# Substitutions in a nanobody designed against a polymerase beta nucleotidyltransferase domain

The target was the polymerase beta nucleotidyltransferase domain-containing protein from Candidatus Shapirobacteria.

Target sequence: MKKIYKNIALKYASILNKNGINVDALYLFGSRIKGTNDKYSDLDTCIVSKSFGEDRVKNSADLYFYTKNASPLIEPHPFSLTDFKDKSNDFAQEIQKTGVRII

Starting nanobody, numbered sequentially along the chain: QVQLQESGGGLVQAGGSLRLSCAASRSLSSRSIMNWYRQPPGMQRELVATITDDGRTKYADSVKGRFTISRDRARNTVYLQMNSLKPEDTGVYYCNAIEFYRGPPGRSKYWGQGTQVTVSS

Backbone model:
Amino acid sequence: MKKIYKNIALKYASILNKNGINVDALYLFGSRIKGTNDKYSDLDTCIVSKSFGEDRVKNSADLYFYTKNASPLIEPHPFSLTDFKDKSNDFAQEIQKTGVRII
Amino acid sequence: QVQLQESGGGLVQAGGSLRLSCAASRSLSSRSIMNWYRQPPGMQRELVATITDDGRTKYADSVKGRFTISRDRARNTVYLQMNSLKPEDTGVYYCNAIEFYRGPPGRSKYWGQGTQVTVSS
């Protein structure tokens, strides 16, 4: 994994924490982590937060809003603590298996 | 696939107002986000305003209190009312939509072509 991606992720987490979104875990995943990306590929970023409720659209809107202060590459994916720990959640399980935990 | 068409840009004097429109080629799902971005000359594109499917809004600090985002679902259109315009508001304004659905990848993103806003001093 390129050092630049870790730096982007840490900056993003700092911004989120300052703005009331508690970052309990951060995973990078997807093509940039697998090495199958092109120059236009997103930096898929999983944010696990106790601040996230059930409204996935609201959680996503908040995450998209704060990408403006970190990087336009970021494609954020919100998870509540409950959803991320749910072993029947295939997306969460795939992120844990194939992603890189930054926080 | 959704096409987004911006309109309402132009040349305006500082202190003036403009209303931008962004028409979508079809109804977006009830699970969607609409955004306005702008790209000032020689700078990166920056988020200006966002509106969620339930009408919640957020604004960049630089436009808060002067700009208002709104949505007309019957017309598949989102608006940006820009008041008290300043020369630093000059740039290309882009409409962006994010539509959420079940199954991978779980979302689709769409961009308009942009509309030029020029604020003279």
């Amino acid at each position: 994994m390129k050092k630049i991606y870790k730096n982007i992720a840490l900056k993003y987490a700092s911004i989120l924490n300052k703005n009331g979104i508690n970052v309990d875990a951060l995973y990078l995943f997807g093509s940039r982590i697998k090495g199958t990306n092109d120059k236009y590929s997103d930096l898929d970023t999983c944010i696990v937060s106790k601040s996230f409720g059930e409204d996935r659209v609201k959680n996503s809107a908040d995450l998209y809003f704060y990408t403006k202060n970190a990087s336009p590459l970021i494609e954020p994916h919100p998870f509540s603590l409950t959803d991320f720990k749910d072993k029947s959640n295939d997306f969460a399980q795939e992120i844990q298996k194939t992603g890189v935990r930054i926080i | 696939q959704v096409q987004l068409q911006e309109s309402g840009g132009g040349l305006v004097q500082a202190g003036g107002s403009l209303r931008l429109s962004c028409a979508a080629s079809r109804s977006l799902s009830s699970r969607s986000i609409m955004n306005w971005y702008r790209q000032p000359p020689g700078m990166q594109r920056e988020l200006v305003a966002t509106i969620t499917d339930d009408g919640r809004t957020k604004y960049a600090d630089s436009v808060k209190g002067r700009f208002t985002i709104s949505r007309d679902r019957a017309r598949n259109t989102v608006y940006l009312q820009m008041n008290s315009l300043k020369p630093e508001d000059t740039g290309v304004y882009y409409c962006n939509a994010i539509e959420f659905y079940r199954g991978p990848p779980g979302r689709s993103k769409y961009w308009g072509q942009g509309t030029q806003v020029t604020v003279s001093s």

All structures and binding effects described here were computed rather than measured.

## R31Y/Y59L

Predicted binding by the R31Y/Y59L mutant resembled that of the baseline, the starting design, which was retained. In CDR1, R31 had rested on target V57, near the like-charged target R56. Tyrosine removed that charge, hydrogen-bonded to target D55 and packed against target D55, V57, K58 and A61. In CDR2, L59 lost a marginal contact with target F65. The pose shifted, and gains and losses elsewhere may have cancelled.

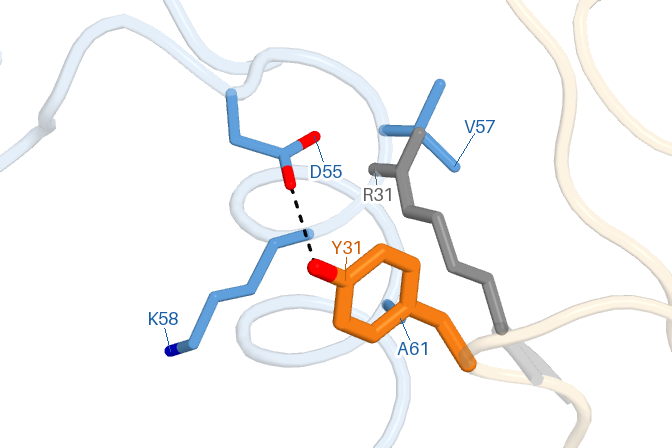
R31Y with target D55, V57, K58 and A61, the old binder overlaid on the new pose (old side chain gray, new orange, target blue). Only one of the repeated predictions is pictured each time, with dashes for its possible hydrogen bonds; only those that persist from model to model count as bonds in the text.

## R56K/R107L

The R56K/R107L pair greatly diminished predicted binding, and the mutant could not be placed reliably. Binder R56, in CDR2, had formed a salt bridge with target D55. R107, in CDR3, had paired with target E75 and hydrogen-bonded to target Y64, H77 and the P76 backbone. Leucine can make none of these polar bonds, so it was the likelier cause, although neither substitution was isolated.

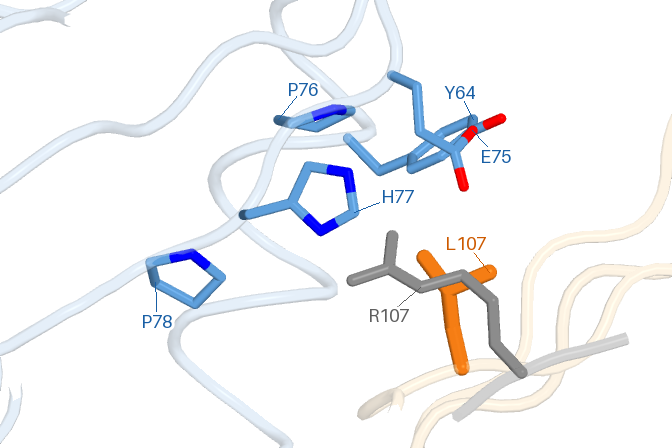
R107L with target Y64, E75, P76, H77 and P78.

## D53F/R107V

D53F/R107V destabilized the modelled complex. Binder D53, in CDR2, had lain against target V57, whereas phenylalanine found no lasting partner. V107 still packed on target Y64 but lacked arginine's salt bridge and hydrogen bonds, and the pose moved. Nonpolar contact alone apparently could not replace that network.

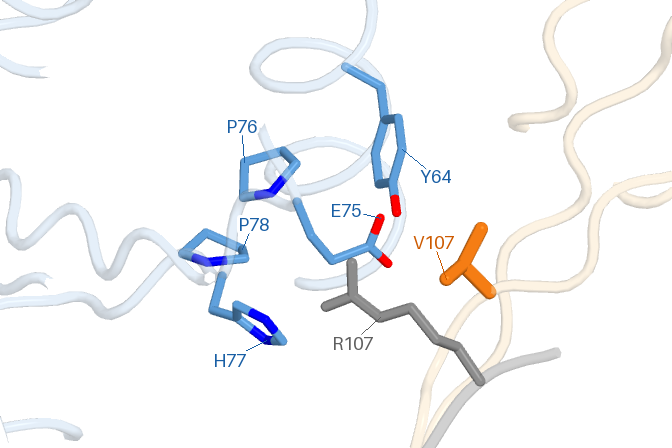
R107V with target Y64, E75, P76, H77 and P78.

## Y59M/I98Q/F100R

The Y59M/I98Q/F100R change seemed to hurt predicted binding severely, leaving no dependable pose. Binder Y59 had only grazed target F65, but in CDR3, I98 had packed on target Y64 and F100 on target S60. Making both CDR3 side chains polar plausibly raised the cost of burying them against the target helix.

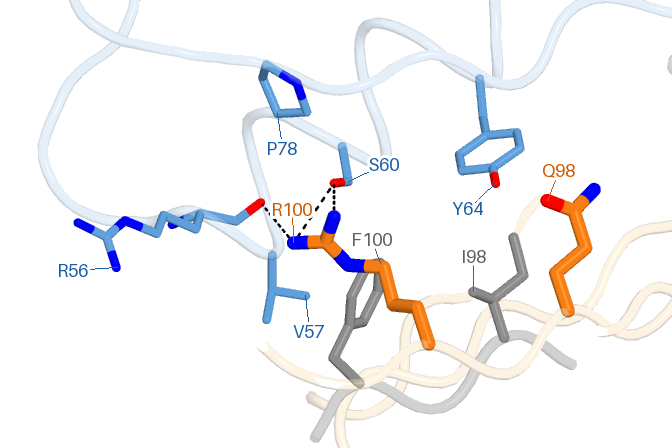
I98Q and F100R with target R56, V57, S60, Y64 and P78.

## R56S/K58S

For the R56S/K58S mutant, predicted binding deteriorated sharply. These CDR2 residues had supplied salt bridges, binder R56 to target D55 and binder K58 to target D62. Serine, short and neutral, kept neither. S58 still touched target F65, while S56 had no stable contact. The pair did not reveal which substitution mattered more.

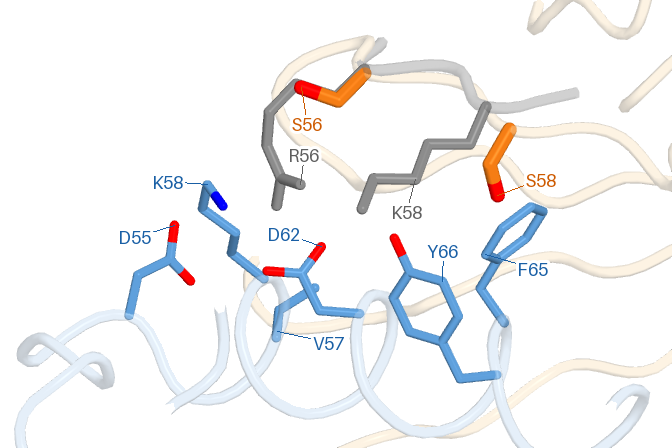
R56S and K58S with target D55, V57, K58, D62, F65 and Y66.

## I33G/Y59R

Predicted binding by the I33G/Y59R mutant trailed far behind that of the baseline, and its placement was uncertain. Binder I33, in CDR1, had covered target V57, S60 and A61. Glycine has no side chain to fill that space and also loosens the backbone. Arginine at binder position 59, previously at the edge of target F65, may have contributed too.

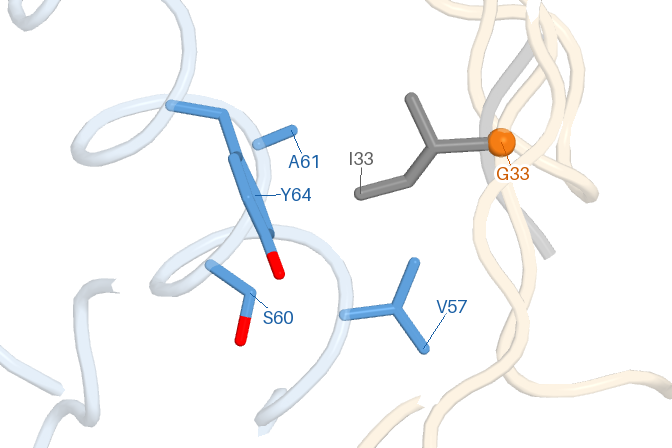
I33G, overlaid on the earlier pose, with target V57, S60, A61 and Y64.

## I33N/D53G

Binding was predicted to be much diminished by I33N/D53G, with no trustworthy pose. Binder I33 and D53 had both packed on target V57. Asparagine is close to isoleucine in size, but its amide needs hydrogen-bond partners, which this largely nonpolar patch probably supplies poorly. Glycine removed the other side chain altogether.

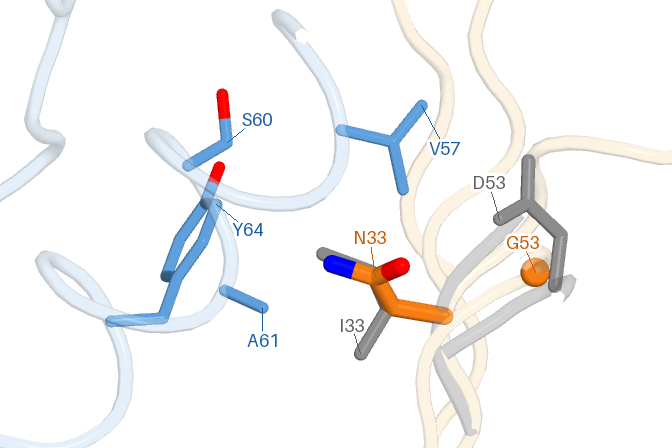
I33N and D53G, overlaid on the earlier pose, with target V57, S60, A61 and Y64.

## F100T/R107Y

F100T/R107Y strongly destabilized the predicted complex, and no convincing arrangement emerged. Threonine replaced the binder ring that had lain on target S60. Tyrosine at position 107 could donate a hydrogen bond, but it lacked the positive charge for target E75 and arginine's ability to bond several partners at once, a plausible reason for the loss.

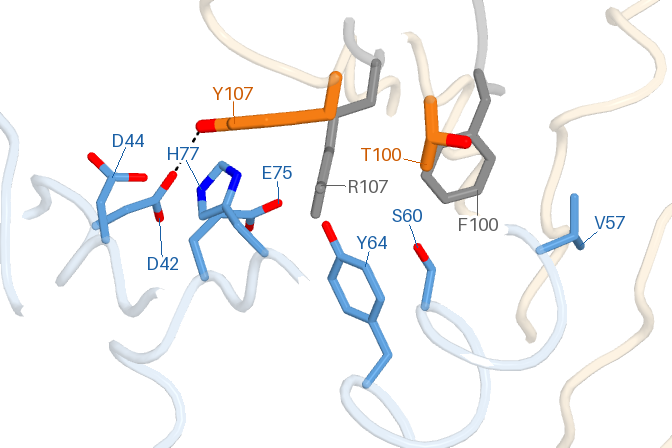
F100T and R107Y with target D42, D44, V57, S60, Y64, E75 and H77.

## R56K/Y59S/I98M

The R56K/Y59S/I98M change appeared to hurt modelled binding badly. Binder K56 kept its charge but lost the salt bridge to target D55 and the packing on target K58. S59 still brushed target F65, and M98 still met target Y64. With so much preserved, the contacts did not fully explain the size of the drop.

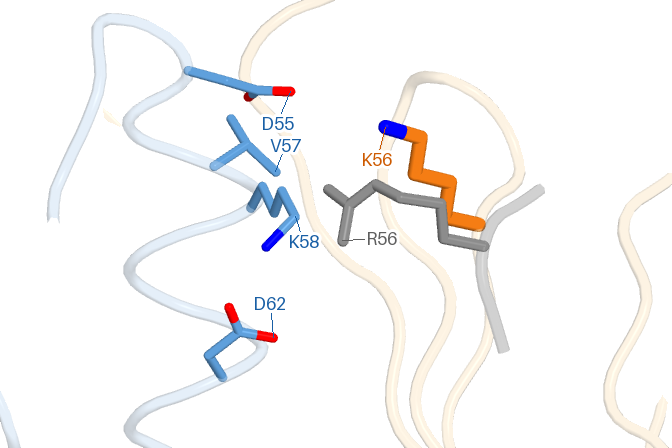
R56K with target D55, V57, K58 and D62.

## R31E/D54T

For R31E/D54T, predicted binding improved, and this mutant became the baseline. Binder R31 had sat near the positive target R56, and binder D54, in CDR2, near the negative target D55. E31 formed a salt bridge with target R56 while still packing on V57, and T54 was neutral, with no persistent contact.

Elsewhere, binder R56 switched from target D55 to D62, and binder K58 lost its bridge to D62. Relief of two repulsions probably outweighed this reshuffling, though the credit belonged to the pair.

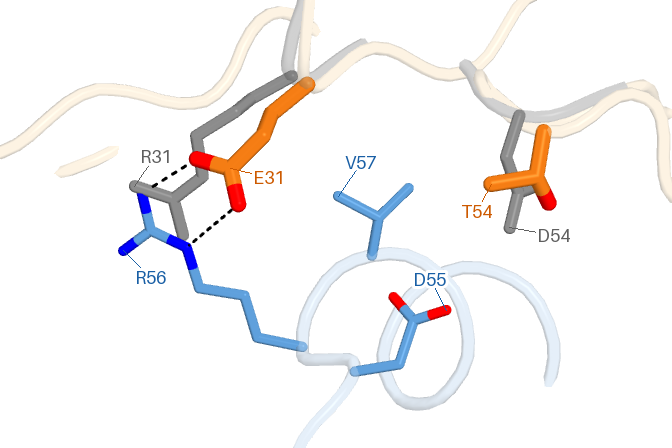
R31E and D54T with target D55, R56 and V57.

## D53S/F100V

Predicted binding by the D53S/F100V mutant surpassed that of the baseline, and both substitutions were carried forward. Binder D53 had packed on target V57, and F100 on V57 and S60. Their smaller replacements only skimmed the surface, S53 at V57 and V100 at target R56 and S60.

The gains lay elsewhere: binder T52 settled on V57, binder K58 regained its salt bridge with target D62, and binder R102 paired with target D83, although E31 stopped packing on V57. Less bulk may have let the loops seat better.

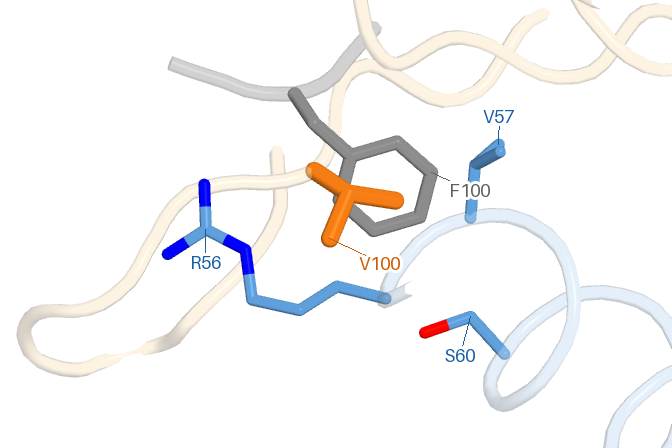
F100V with target R56, V57 and S60.

## S32L/S53W/T54K

S32L/S53W/T54K greatly diminished computed binding. All three binder positions had lightly touched target V57. L32, in CDR1, did no more than serine had, and W53 found no partner. K54 gained a salt bridge with target D55, while binder R102 lost its bridge to target D83. The contacts offered no clear explanation, but an attractive new charge pair did not ensure a better design.

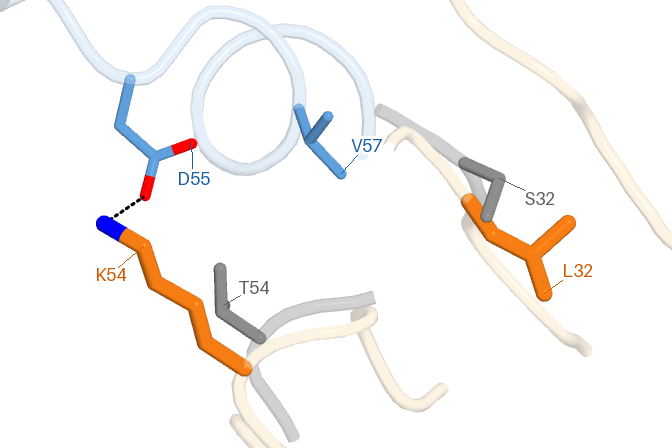
S32L and T54K with target D55 and V57.

## T54I/P104K

T54I/P104K heavily destabilized the modelled complex, leaving the binder's position unresolved. Binder P104, in CDR3, had packed on target F91. Proline stiffens a loop and sits well against an aromatic ring, so a flexible, charged lysine may have cost both shape and packing. Isoleucine also removed the hydroxyl of binder T54, at the fringe of target V57.

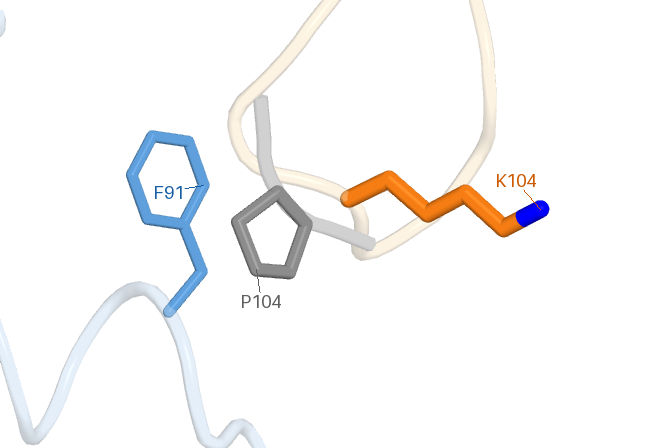
P104K with target F91.

## R56S/G103R/S108D

The R56S/G103R/S108D change seemed to help predicted binding, and it became the baseline. Binder S56 gave up a salt bridge with target D62 but still packed on target K58, now without a like charge beside it. In CDR3, R103 lost glycine's faint contact with target F91, and D108, like the serine before it, had no regular partner.

Binder T54 gained a hydrogen bond to target D55, I33 reached target Y64, and E31 returned to target V57. Lost were the contacts of binder K58 with target Y66, R102 with target D83 and P104 with target F91. R56S had fared badly alongside K58S, suggesting that the earlier loss came from position 58 or depended on the surrounding sequence.

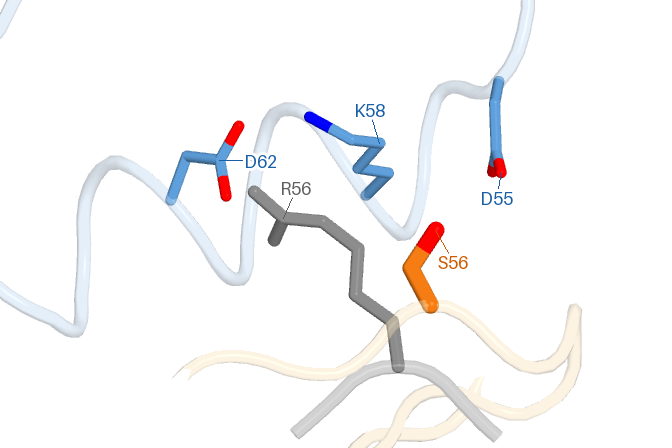
R56S with target D55, K58 and D62.

## I33V/V100Q

For I33V/V100Q, predicted binding deteriorated. Binder I33 had spanned target V57, S60, A61 and Y64, but valine, one carbon smaller, retained only A61. Q100 turned a glancing contact with target S60 into a hydrogen bond, which apparently did not repay the lost packing.

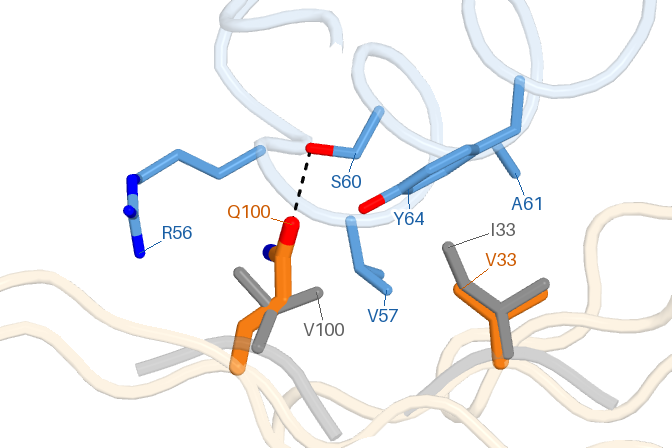
I33V and V100Q with target R56, V57, S60, A61 and Y64.

## I33L/K58Q

Predicted binding by the I33L/K58Q mutant fell far short of the baseline's. Leucine has isoleucine's size but branches differently, and it kept target V57 and A61 while losing S60 and Y64. Binder Q58 still lay on target F65 but no longer met the acidic target D62. Both side-chain shape and positive charge may have mattered.

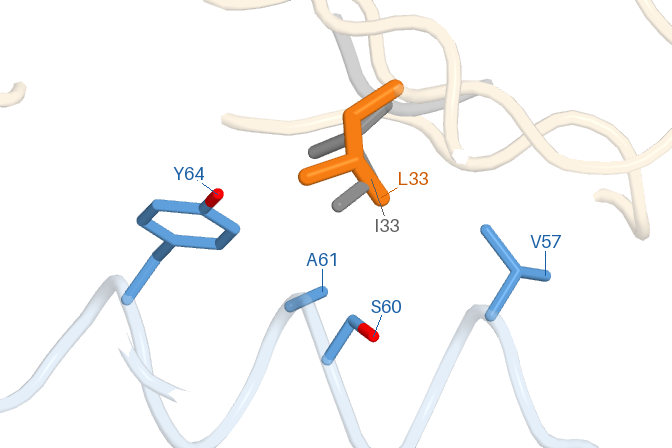
I33L with target V57, S60, A61 and Y64.

## T52W/T54N/R107L

Binding was predicted to be greatly reduced by T52W/T54N/R107L, and no credible pose was found. In CDR2, T52 and T54 had packed on target V57, with T54 also hydrogen-bonding to target D55. Tryptophan may have crowded this spot. L107 again removed the groups that bonded to target Y64, E75 and the P76 backbone.

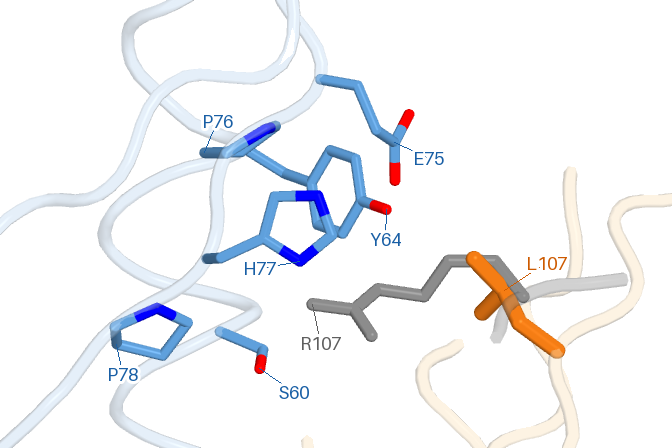
R107L, overlaid on the earlier pose, with target S60, Y64, E75, P76, H77 and P78.

## E31D/S53G

E31D/S53G destabilized the computed complex. Aspartate preserved the charge of binder E31 but, being shorter, scarcely reached target V57. G53 lost serine's slight contact with the same residue. Thinner coverage of V57 was a plausible cause, as was added flexibility in CDR2.

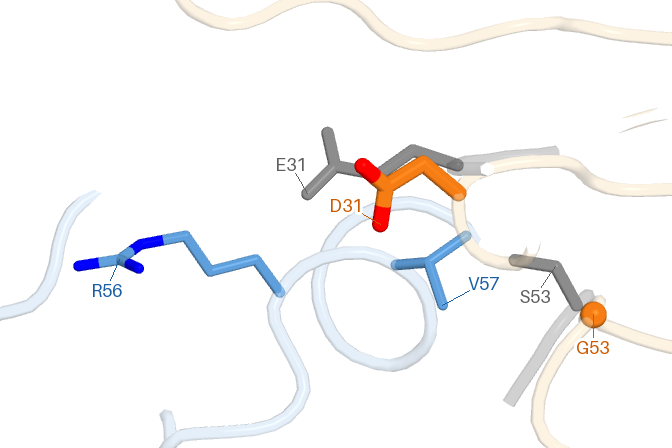
E31D and S53G with target R56 and V57.

## S53R/P105F

The S53R/P105F change seemed to hurt predicted binding severely. In CDR3, F105 packed on target F91 as proline had, while binder R53 lost serine's light touch on target V57. Binder I33 and T54 also came away from V57. A bulkier position 53 or the loss of proline's rigidity may have disturbed the fit.

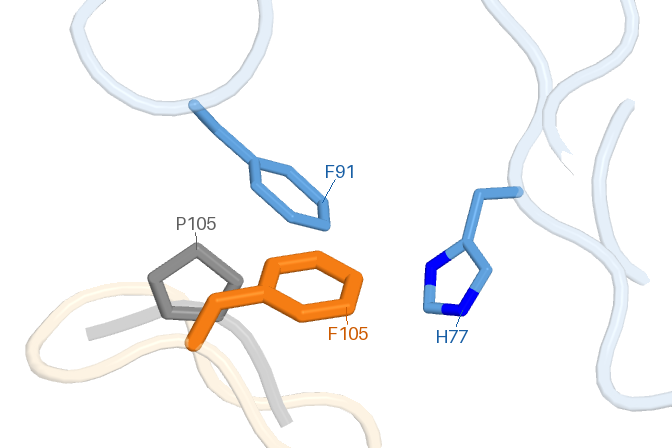
P105F with target H77 and F91.

## The resulting design and the target's preferences

The best design carried R31E/D53S/D54T/R56S/F100V/G103R/S108D. It had a confidently modelled interface and was predicted to bind far better than the starting nanobody.

Final sequence: QVQLQESGGGLVQAGGSLRLSCAASRSLSSESIMNWYRQPPGMQRELVATITSTGSTKYADSVKGRFTISRDRARNTVYLQMNSLKPEDTGVYYCNAIEVYRRPPGRDKYWGQGTQVTVSS

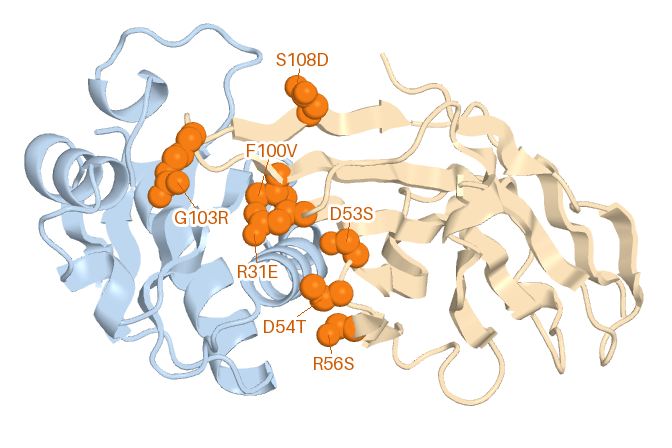
The whole final complex, with the target pale blue, the binder pale orange and side chains that differ from the start as orange spheres.

The predictions favored close packing along the target helix from V57 to F65. Binder I33 covered target V57, S60, A61 and Y64, supported by I98 on Y64 and framework L47 on F65. At the target's strand, they favored binder R107, which paired with E75 and hydrogen-bonded to Y64 and the P76 backbone, with binder K109 also pairing with E75. Lysine at binder position 58 lay across target D62 and F65. Every mutant replacing binder I33, K58 or R107 fared worse, though each carried other substitutions too.

Around target D55 to K58, the predictions favored glutamate at binder position 31 and small, neutral, hydroxyl-bearing side chains at 52, 53, 54 and 56. Valine sufficed at binder position 100, and the prolines at 104 and 105, near target F91, were best kept.

The predictions argued against bulk or glycine at binder position 53, polar replacements in the helix packing, and new polar bonds bought at the expense of fit. They also generally favored avoiding like charges beside target D55, R56 and K58, although binder R102 remained close to target R56 in the best design.